The target was a DUF86 domain-containing protein from the Parcubacteria group: MKRSNEVYIEDVLESIGLIRKYAANVTGAGFIGDPELQDAIMRRLEIIGETVKHVPEKIRNEFPKIPWREISSMRDMLTHEYFGIDEKRVWKTTREDIPDLERKMKKVLKFIRG

The starting design was a 67-residue minibinder: MKFSRKELKIILKILKIGLENLNIADEIVDELAKNGKDPKYIKAAKFLQEQKDIVRDAIDDVEEELQ

The site combined a short target stretch from Asn25 to Gly30 with a largely basic helical surface that included Arg20, Lys92, Arg95, Arg103 and Lys107. Binder helix 1 made salt bridges from Asp26 to target Arg95 and from Glu27 to target Lys92. On binder helix 2, Asp53, Asp57 and Asp60 paired with target Arg103, while the connecting loop lay beside target Thr27. All structures and outcomes described here were computed, and no binding was measured.

Given D30G, the first variant was expected to bind more weakly than the starting design. Asp30, on binder helix 1, had packed against target Gly28 and hydrogen-bonded to its backbone and to target Trp91. Glycine offered only a backbone hydrogen bond with target Ala29, and binder Asp60 also stopped packing against target Arg103. In this background, the new bond apparently did not cover the losses.

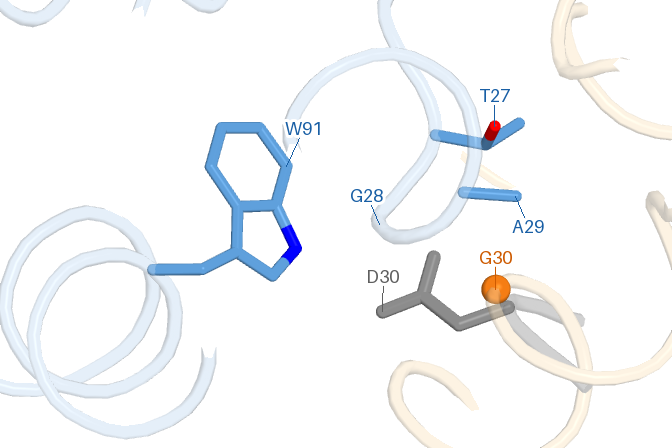
D30G beside target Thr27, Gly28, Ala29 and Trp91, with the old side chain in gray, the new one in orange and target residues in blue. Only one of the repeated predictions is pictured each time, with dashes for its possible hydrogen bonds; the text counts only contacts that most of the models share.

For D26L, the prediction was a large drop in binding. The salt bridge from binder Asp26 to target Arg95 was removed, and the variant could not be placed reliably on the target. Leucine is similar in size to aspartate but uncharged, which suggested that the charge pair helped anchor helix 1.

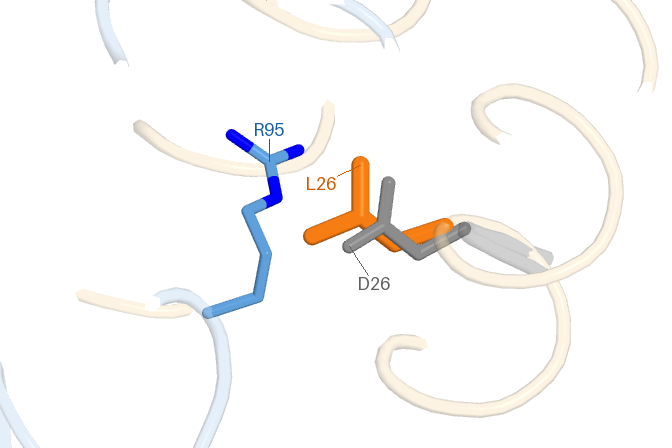
D26L near target Arg95, with the variant overlaid on the earlier design's pose.

Relative to the starting design, D30G/Q49M left predicted binding about the same. Binder Gly30 again traded the aspartate's contacts for a backbone bond with target Ala29. On helix 2, Met49 lay against target Arg95 as glutamine had, and binder Ala45 gained contact with target Thr27. Since D30G alone had been unfavorable, methionine appeared to offset it, perhaps by fitting the hydrocarbon portion of the arginine better. The starting design was retained.

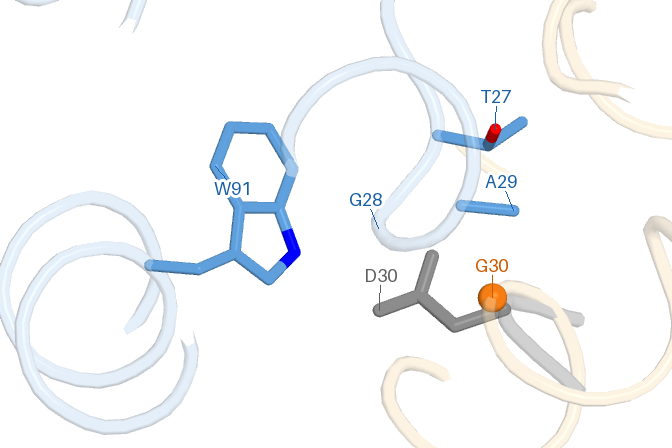
The D30G swap of this variant, with target Thr27, Gly28, Ala29 and Trp91.

Once R56V was made, the modeled interaction was weakened. Arg56, on binder helix 2, had hydrogen-bonded to the backbone of target Arg95 and rested on target Pro99 and Arg103. Valine touched target Asp100 and Arg103 but could not supply that bond. The long side chain's reach seemed to be worth more than relief from the like charges of target Arg20 and Arg103.

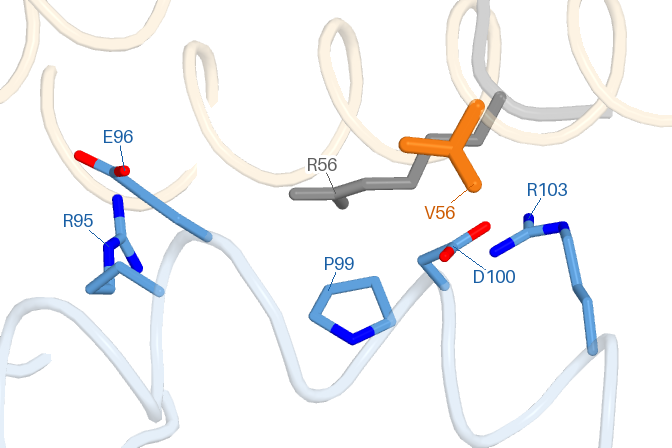
R56V among target Arg95, Glu96, Pro99, Asp100 and Arg103.

When A33S was modeled, the stability of the complex was essentially unaffected. Serine in the binder loop kept alanine's packing against target Thr27 and added a hydrogen bond to it. That bond may merely have replaced bonds to water, and the swap was not kept.

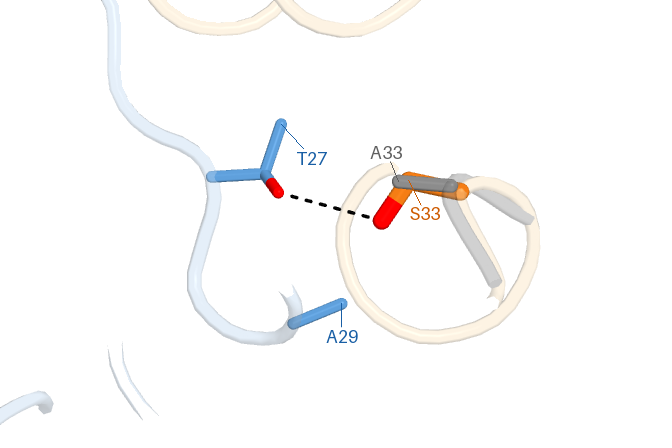
A33S beside target Thr27 and Ala29.

With G36R/D60N, the variant was expected to fall far short of the starting design. Gly36, in the binder loop, had grazed target Thr27, Ala29 and Gly30, and binder Asp60 had formed a salt bridge with target Arg103. The variant had no dependable binding pose, so the effect of a bulkier loop could not be separated from that of the lost charge.

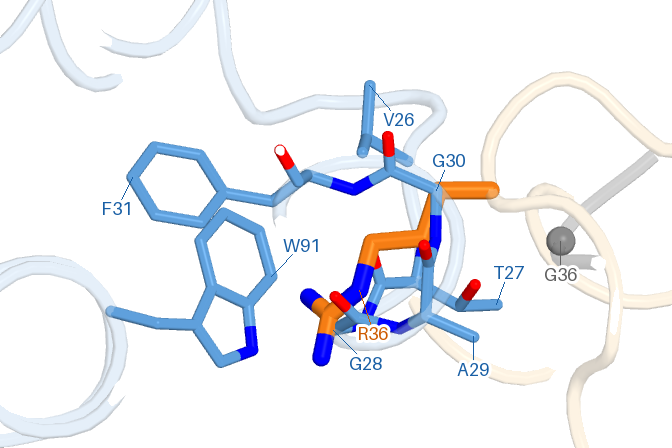
G36R near target Val26 to Phe31 and Trp91, with the variant overlaid on the earlier design's pose.

The prediction for Y41K/I42A was reduced binding. On binder helix 2, position 41 still only brushed target Thr27, and position 42 still packed on target Asn25. A salt bridge even appeared between binder Glu64 and target Lys107, so the contacts did not explain the decline. Removing two large hydrophobic side chains may have loosened the local packing.

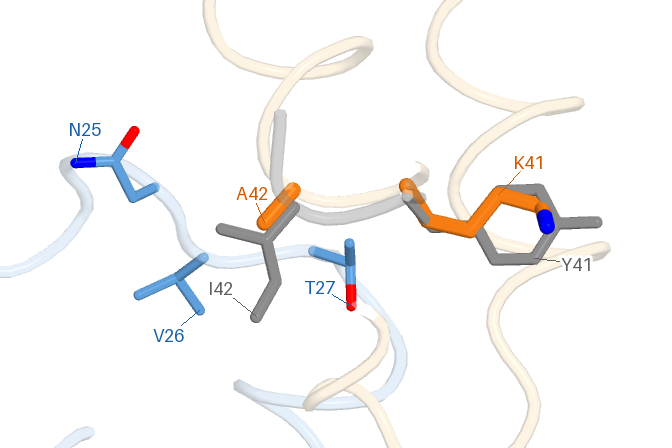
Y41K and I42A beside target Asn25, Val26 and Thr27.

Against the starting design, G36F/D57Q worsened predicted binding. It put a ring in the binder loop and neutralized binder Asp57, a salt-bridge partner of target Arg103. No trustworthy pose emerged, and either swap could have been responsible.

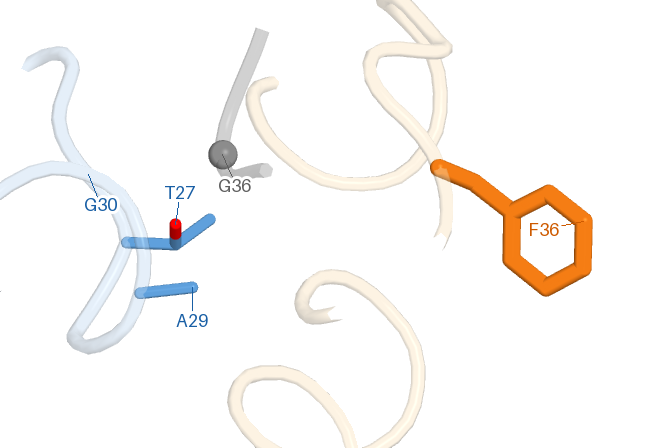
G36F near target Thr27, Ala29 and Gly30, with the variant overlaid on the earlier design's pose.

Once A45V/K46T was introduced, the computed interaction was strengthened. On binder helix 2, Ala45 had made a backbone hydrogen bond to target Arg95, whereas valine packed against target Thr27. Lys46 had scarcely reached target Ala24 and Asn25, whereas threonine hydrogen-bonded to Asn25. Binder Gly36 also gained a backbone hydrogen bond to target Thr27. The two short, branched side chains apparently seated the binder better on this target loop, though their shares were not separable. The variant became the best design so far.

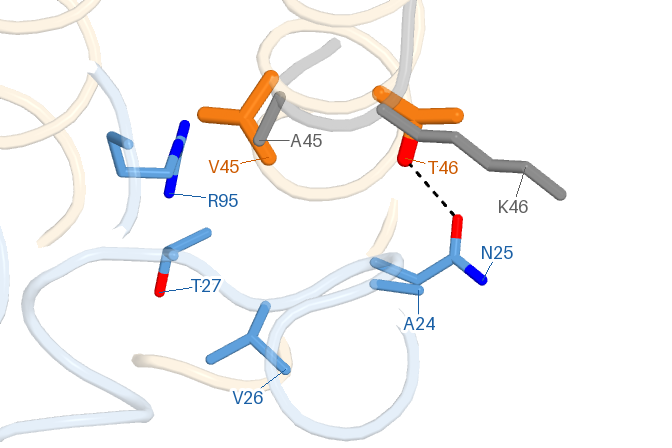
A45V and K46T with target Ala24, Asn25, Val26, Thr27 and Arg95.

When G36R/I42N was modeled on that design, the complex was destabilized. Binder Arg36 lost the glycine's bond to target Thr27 and found no lasting partner. Binder Asn42 stayed against target Asn25 and added a hydrogen bond to its backbone, but binder Gln49 lost its hold on target Arg95. The new polar contact seemingly could not make up for these losses.

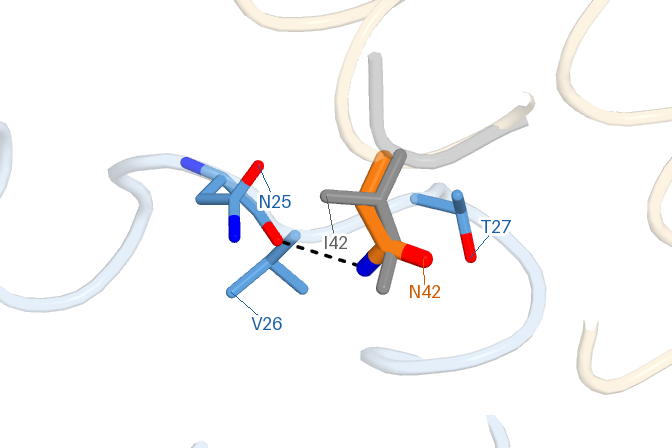
The I42N swap of this variant, with target Asn25, Val26 and Thr27.

Given I42T/D60N, binding was expected to be weaker than in the best design so far. Binder Thr42 still packed on target Asn25. Binder Asp60, however, had by then been pairing with both target Arg103 and Lys107, and the neutral asparagine barely reached the lysine. Hydrogen bonds from binder Gln49 and Lys52 to target Arg95 also disappeared. The lost salt bridges were a plausible cause, as was the smaller side chain at position 42.

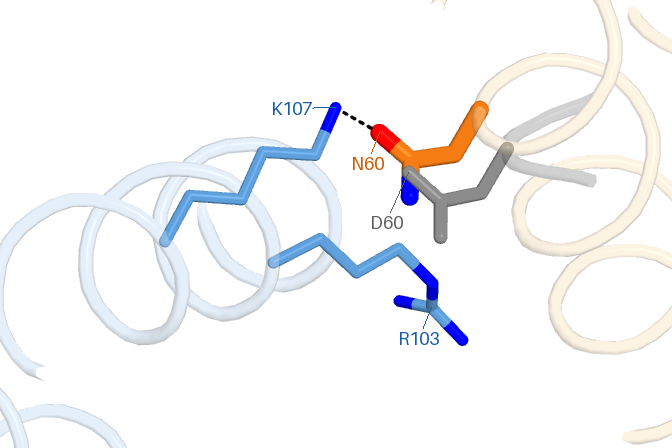
The D60N swap of this variant, with target Arg103 and Lys107.

For D30G in the Val45/Thr46 background, predicted binding was roughly flat, and the swap was not adopted. Bonds to target Gly28 and Trp91 again gave way to a backbone bond with target Ala29. Binder Gly36 and Gln49 each lost a hydrogen bond, while binder Lys52 no longer sat close to the like charge of target Arg95. The value of the aspartate thus appeared to depend on the rest of the interface.

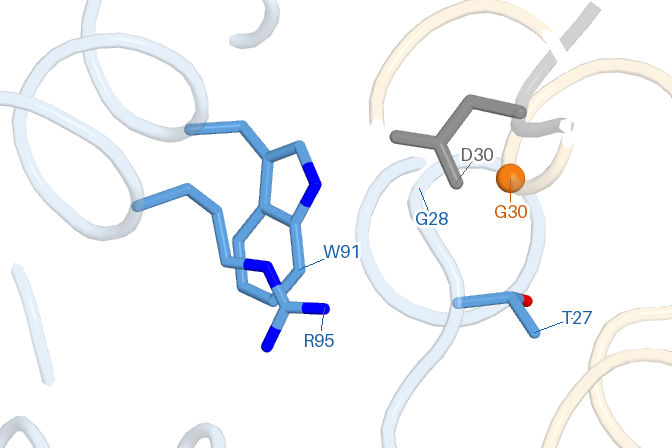
D30G with target Thr27, Gly28, Trp91 and Arg95.

Relative to the best design so far, E31K/K34D lowered predicted binding. Binder position 31, on helix 1, had no persistent target contact before or after, and loop position 34 only grazed target Ala29. Hydrogen bonds were nevertheless lost from binder Gly36 to target Thr27 and from binder Gln49 and Lys52 to target Arg95. The two charge reversals may have acted indirectly, by shifting the binder.

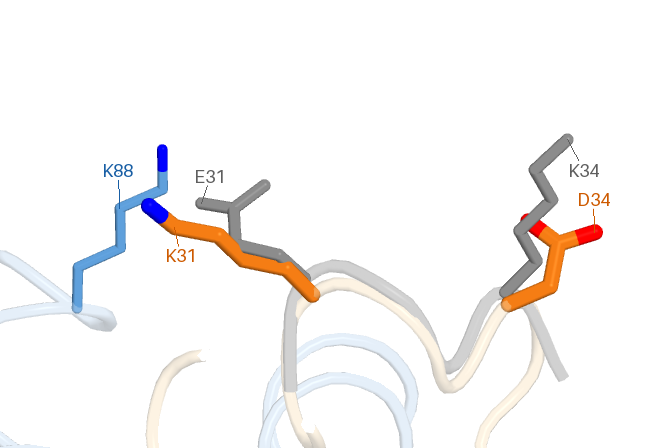
E31K and K34D, shown with target Lys88.

Once G36Y was made, the modeled interaction was undermined. The binder loop lost its backbone bond to target Thr27, and tyrosine made no stable contact in return. This single swap agreed with the paired arginine and phenylalanine variants, suggesting that the loop needed glycine's small size or unusual backbone freedom.

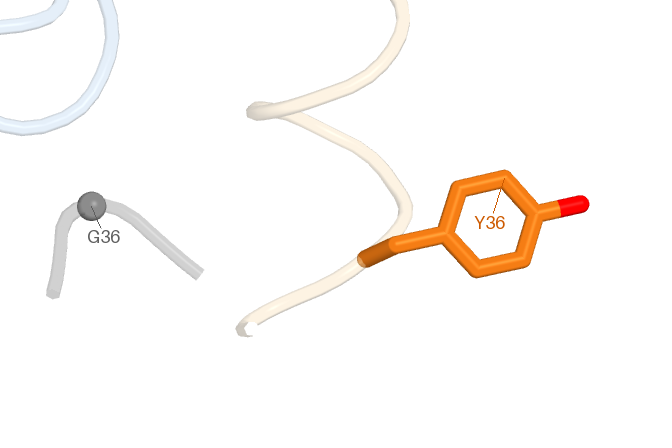
G36Y, with the earlier binder overlaid on the new pose and no target residue near enough to be drawn.

When D26G/Q49R was modeled, the complex was strongly destabilized. Both binder positions had engaged target Arg95, but Gly26 hardly touched it and Arg49 bonded to target Asn25 instead. Binder Glu27 and Asp30 formed substitute salt bridges with that arginine, without rescuing the variant. As with D26L, the result pointed to a need for the acid at position 26, although the added positive charge may also have contributed.

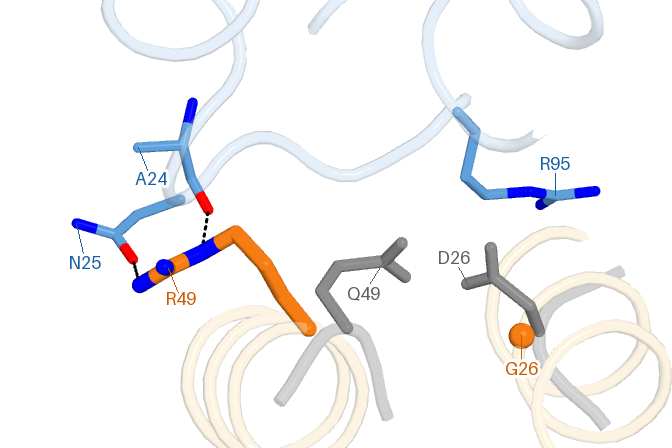
D26G and Q49R with target Ala24, Asn25 and Arg95.

With V45L/D60Q, the variant was expected to bind far more weakly than the best design so far. It enlarged the binder side chain resting on target Thr27 and removed the charge that paired with target Arg103 and Lys107. Its pose was too uncertain to distinguish crowding from the loss of salt bridges.

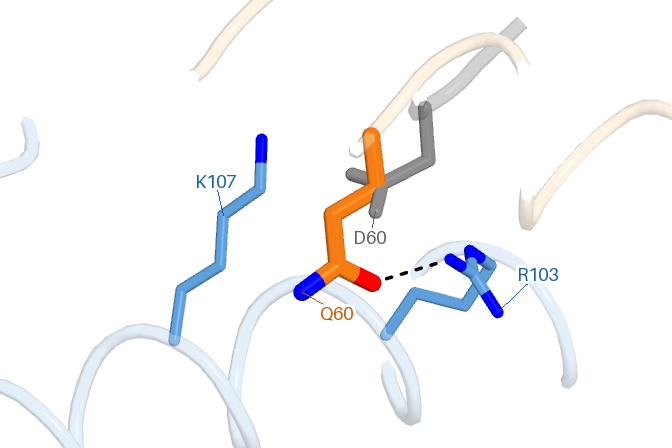
The D60Q swap of this variant, with target Arg103 and Lys107.

The prediction for E64D was stronger binding. Glu64, near the end of binder helix 2, had made no consistent contact, whereas aspartate formed a salt bridge with target Lys107. The charge was unchanged, so the shorter, less flexible side chain probably held it in a better position. The swap was carried forward.

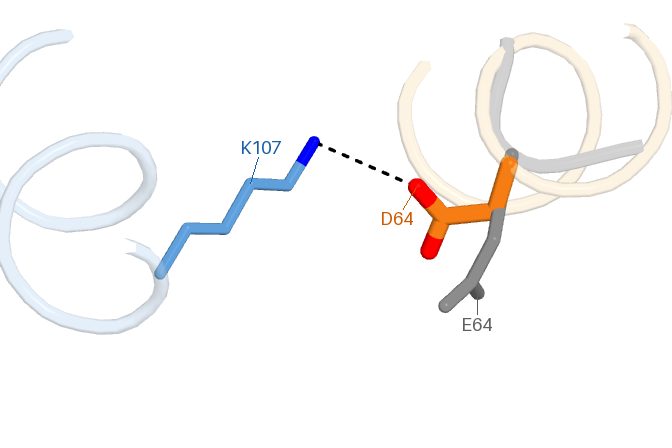
E64D beside target Lys107.

Compared with that design, Q49M/D60S improved predicted binding, and both swaps were kept. Binder Met49 gave up glutamine's hydrogen bond to target Arg95 but still packed against it. That arginine gained a backbone bond from binder Val45 and lost one with binder Lys52. Binder Ser60 replaced two salt bridges with a hydrogen bond to target Lys107. The earlier D30G/Q49M result hinted at a benefit from methionine, and binder Asp64 may have made the charge at position 60 dispensable, but neither swap was tested alone here.

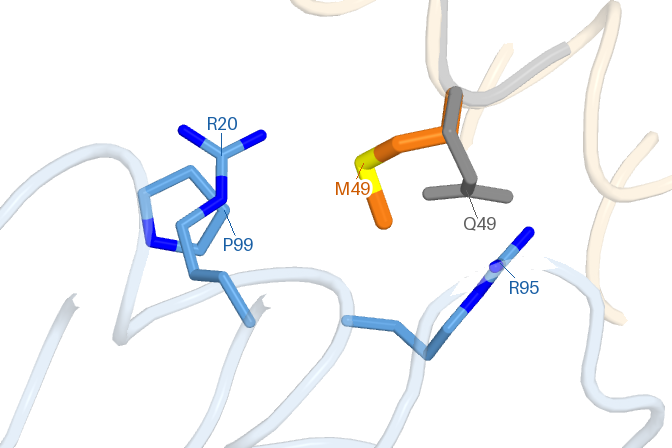
The Q49M swap of this variant, with target Arg20, Arg95 and Pro99.

Once D30G/K52A was added, the computed interaction was strengthened, and the pair was retained. Binder Gly30 made its usual backbone bond with target Ala29 in place of the aspartate's contacts. Lys52, on binder helix 2, had sat near the like charge of target Arg95, while alanine made no lasting contact. Because D30G alone had never helped, relief of that repulsion was the likelier explanation, although K52A was not isolated.

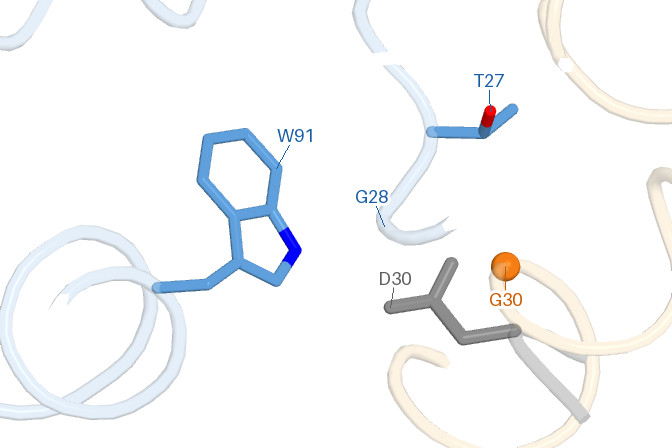
The D30G swap of this variant, with target Thr27, Gly28 and Trp91.

This variant, D30G/A45V/K46T/Q49M/K52A/D60S/E64D, was the best overall. It had a confidently modeled interface and was predicted to bind far better than the starting design: MKFSRKELKIILKILKIGLENLNIADEIVGELAKNGKDPKYIKAVTFLMEQADIVRDAISDVEDELQ

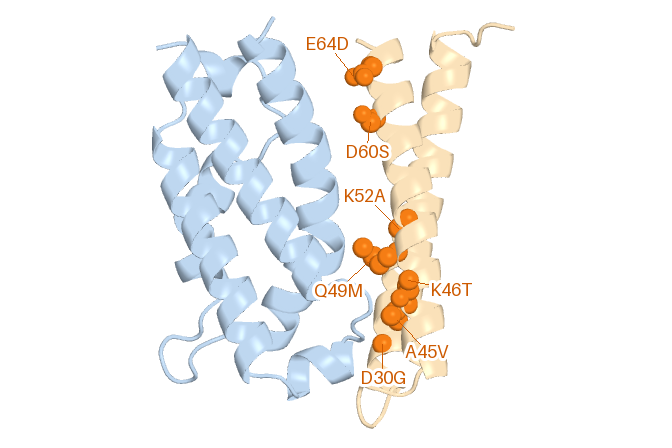
The final complex, with the target in pale blue, the binder in pale orange and the side chains that differ from the start as orange spheres.

Overall, the predictions favored well-placed acids against the target's basic surface: binder Asp26 for Arg95 and Asp64 for Lys107. The final model also paired binder Asp53 and Asp57 with target Arg103, and binder Glu27 and Glu31 with target Lys92 and Lys88, though these were not tested singly. Around target Arg95, the preferred binder residues were methionine at 49 for packing, a small neutral residue at 52, and arginine at 56 to reach the backbone. The target's Asn25 to Thr27 loop was best matched by binder Gly36, Ile42, Val45 and Thr46. Glycine at binder position 30 and serine at 60 were accommodated in the final background.

The changes most clearly disfavored were removing the acid at binder position 26, putting a bulky residue at 36 and shortening Arg56 to valine. Variants with a smaller residue at 42 or an amide at 60 also had weaker predicted binding, though always alongside a second swap.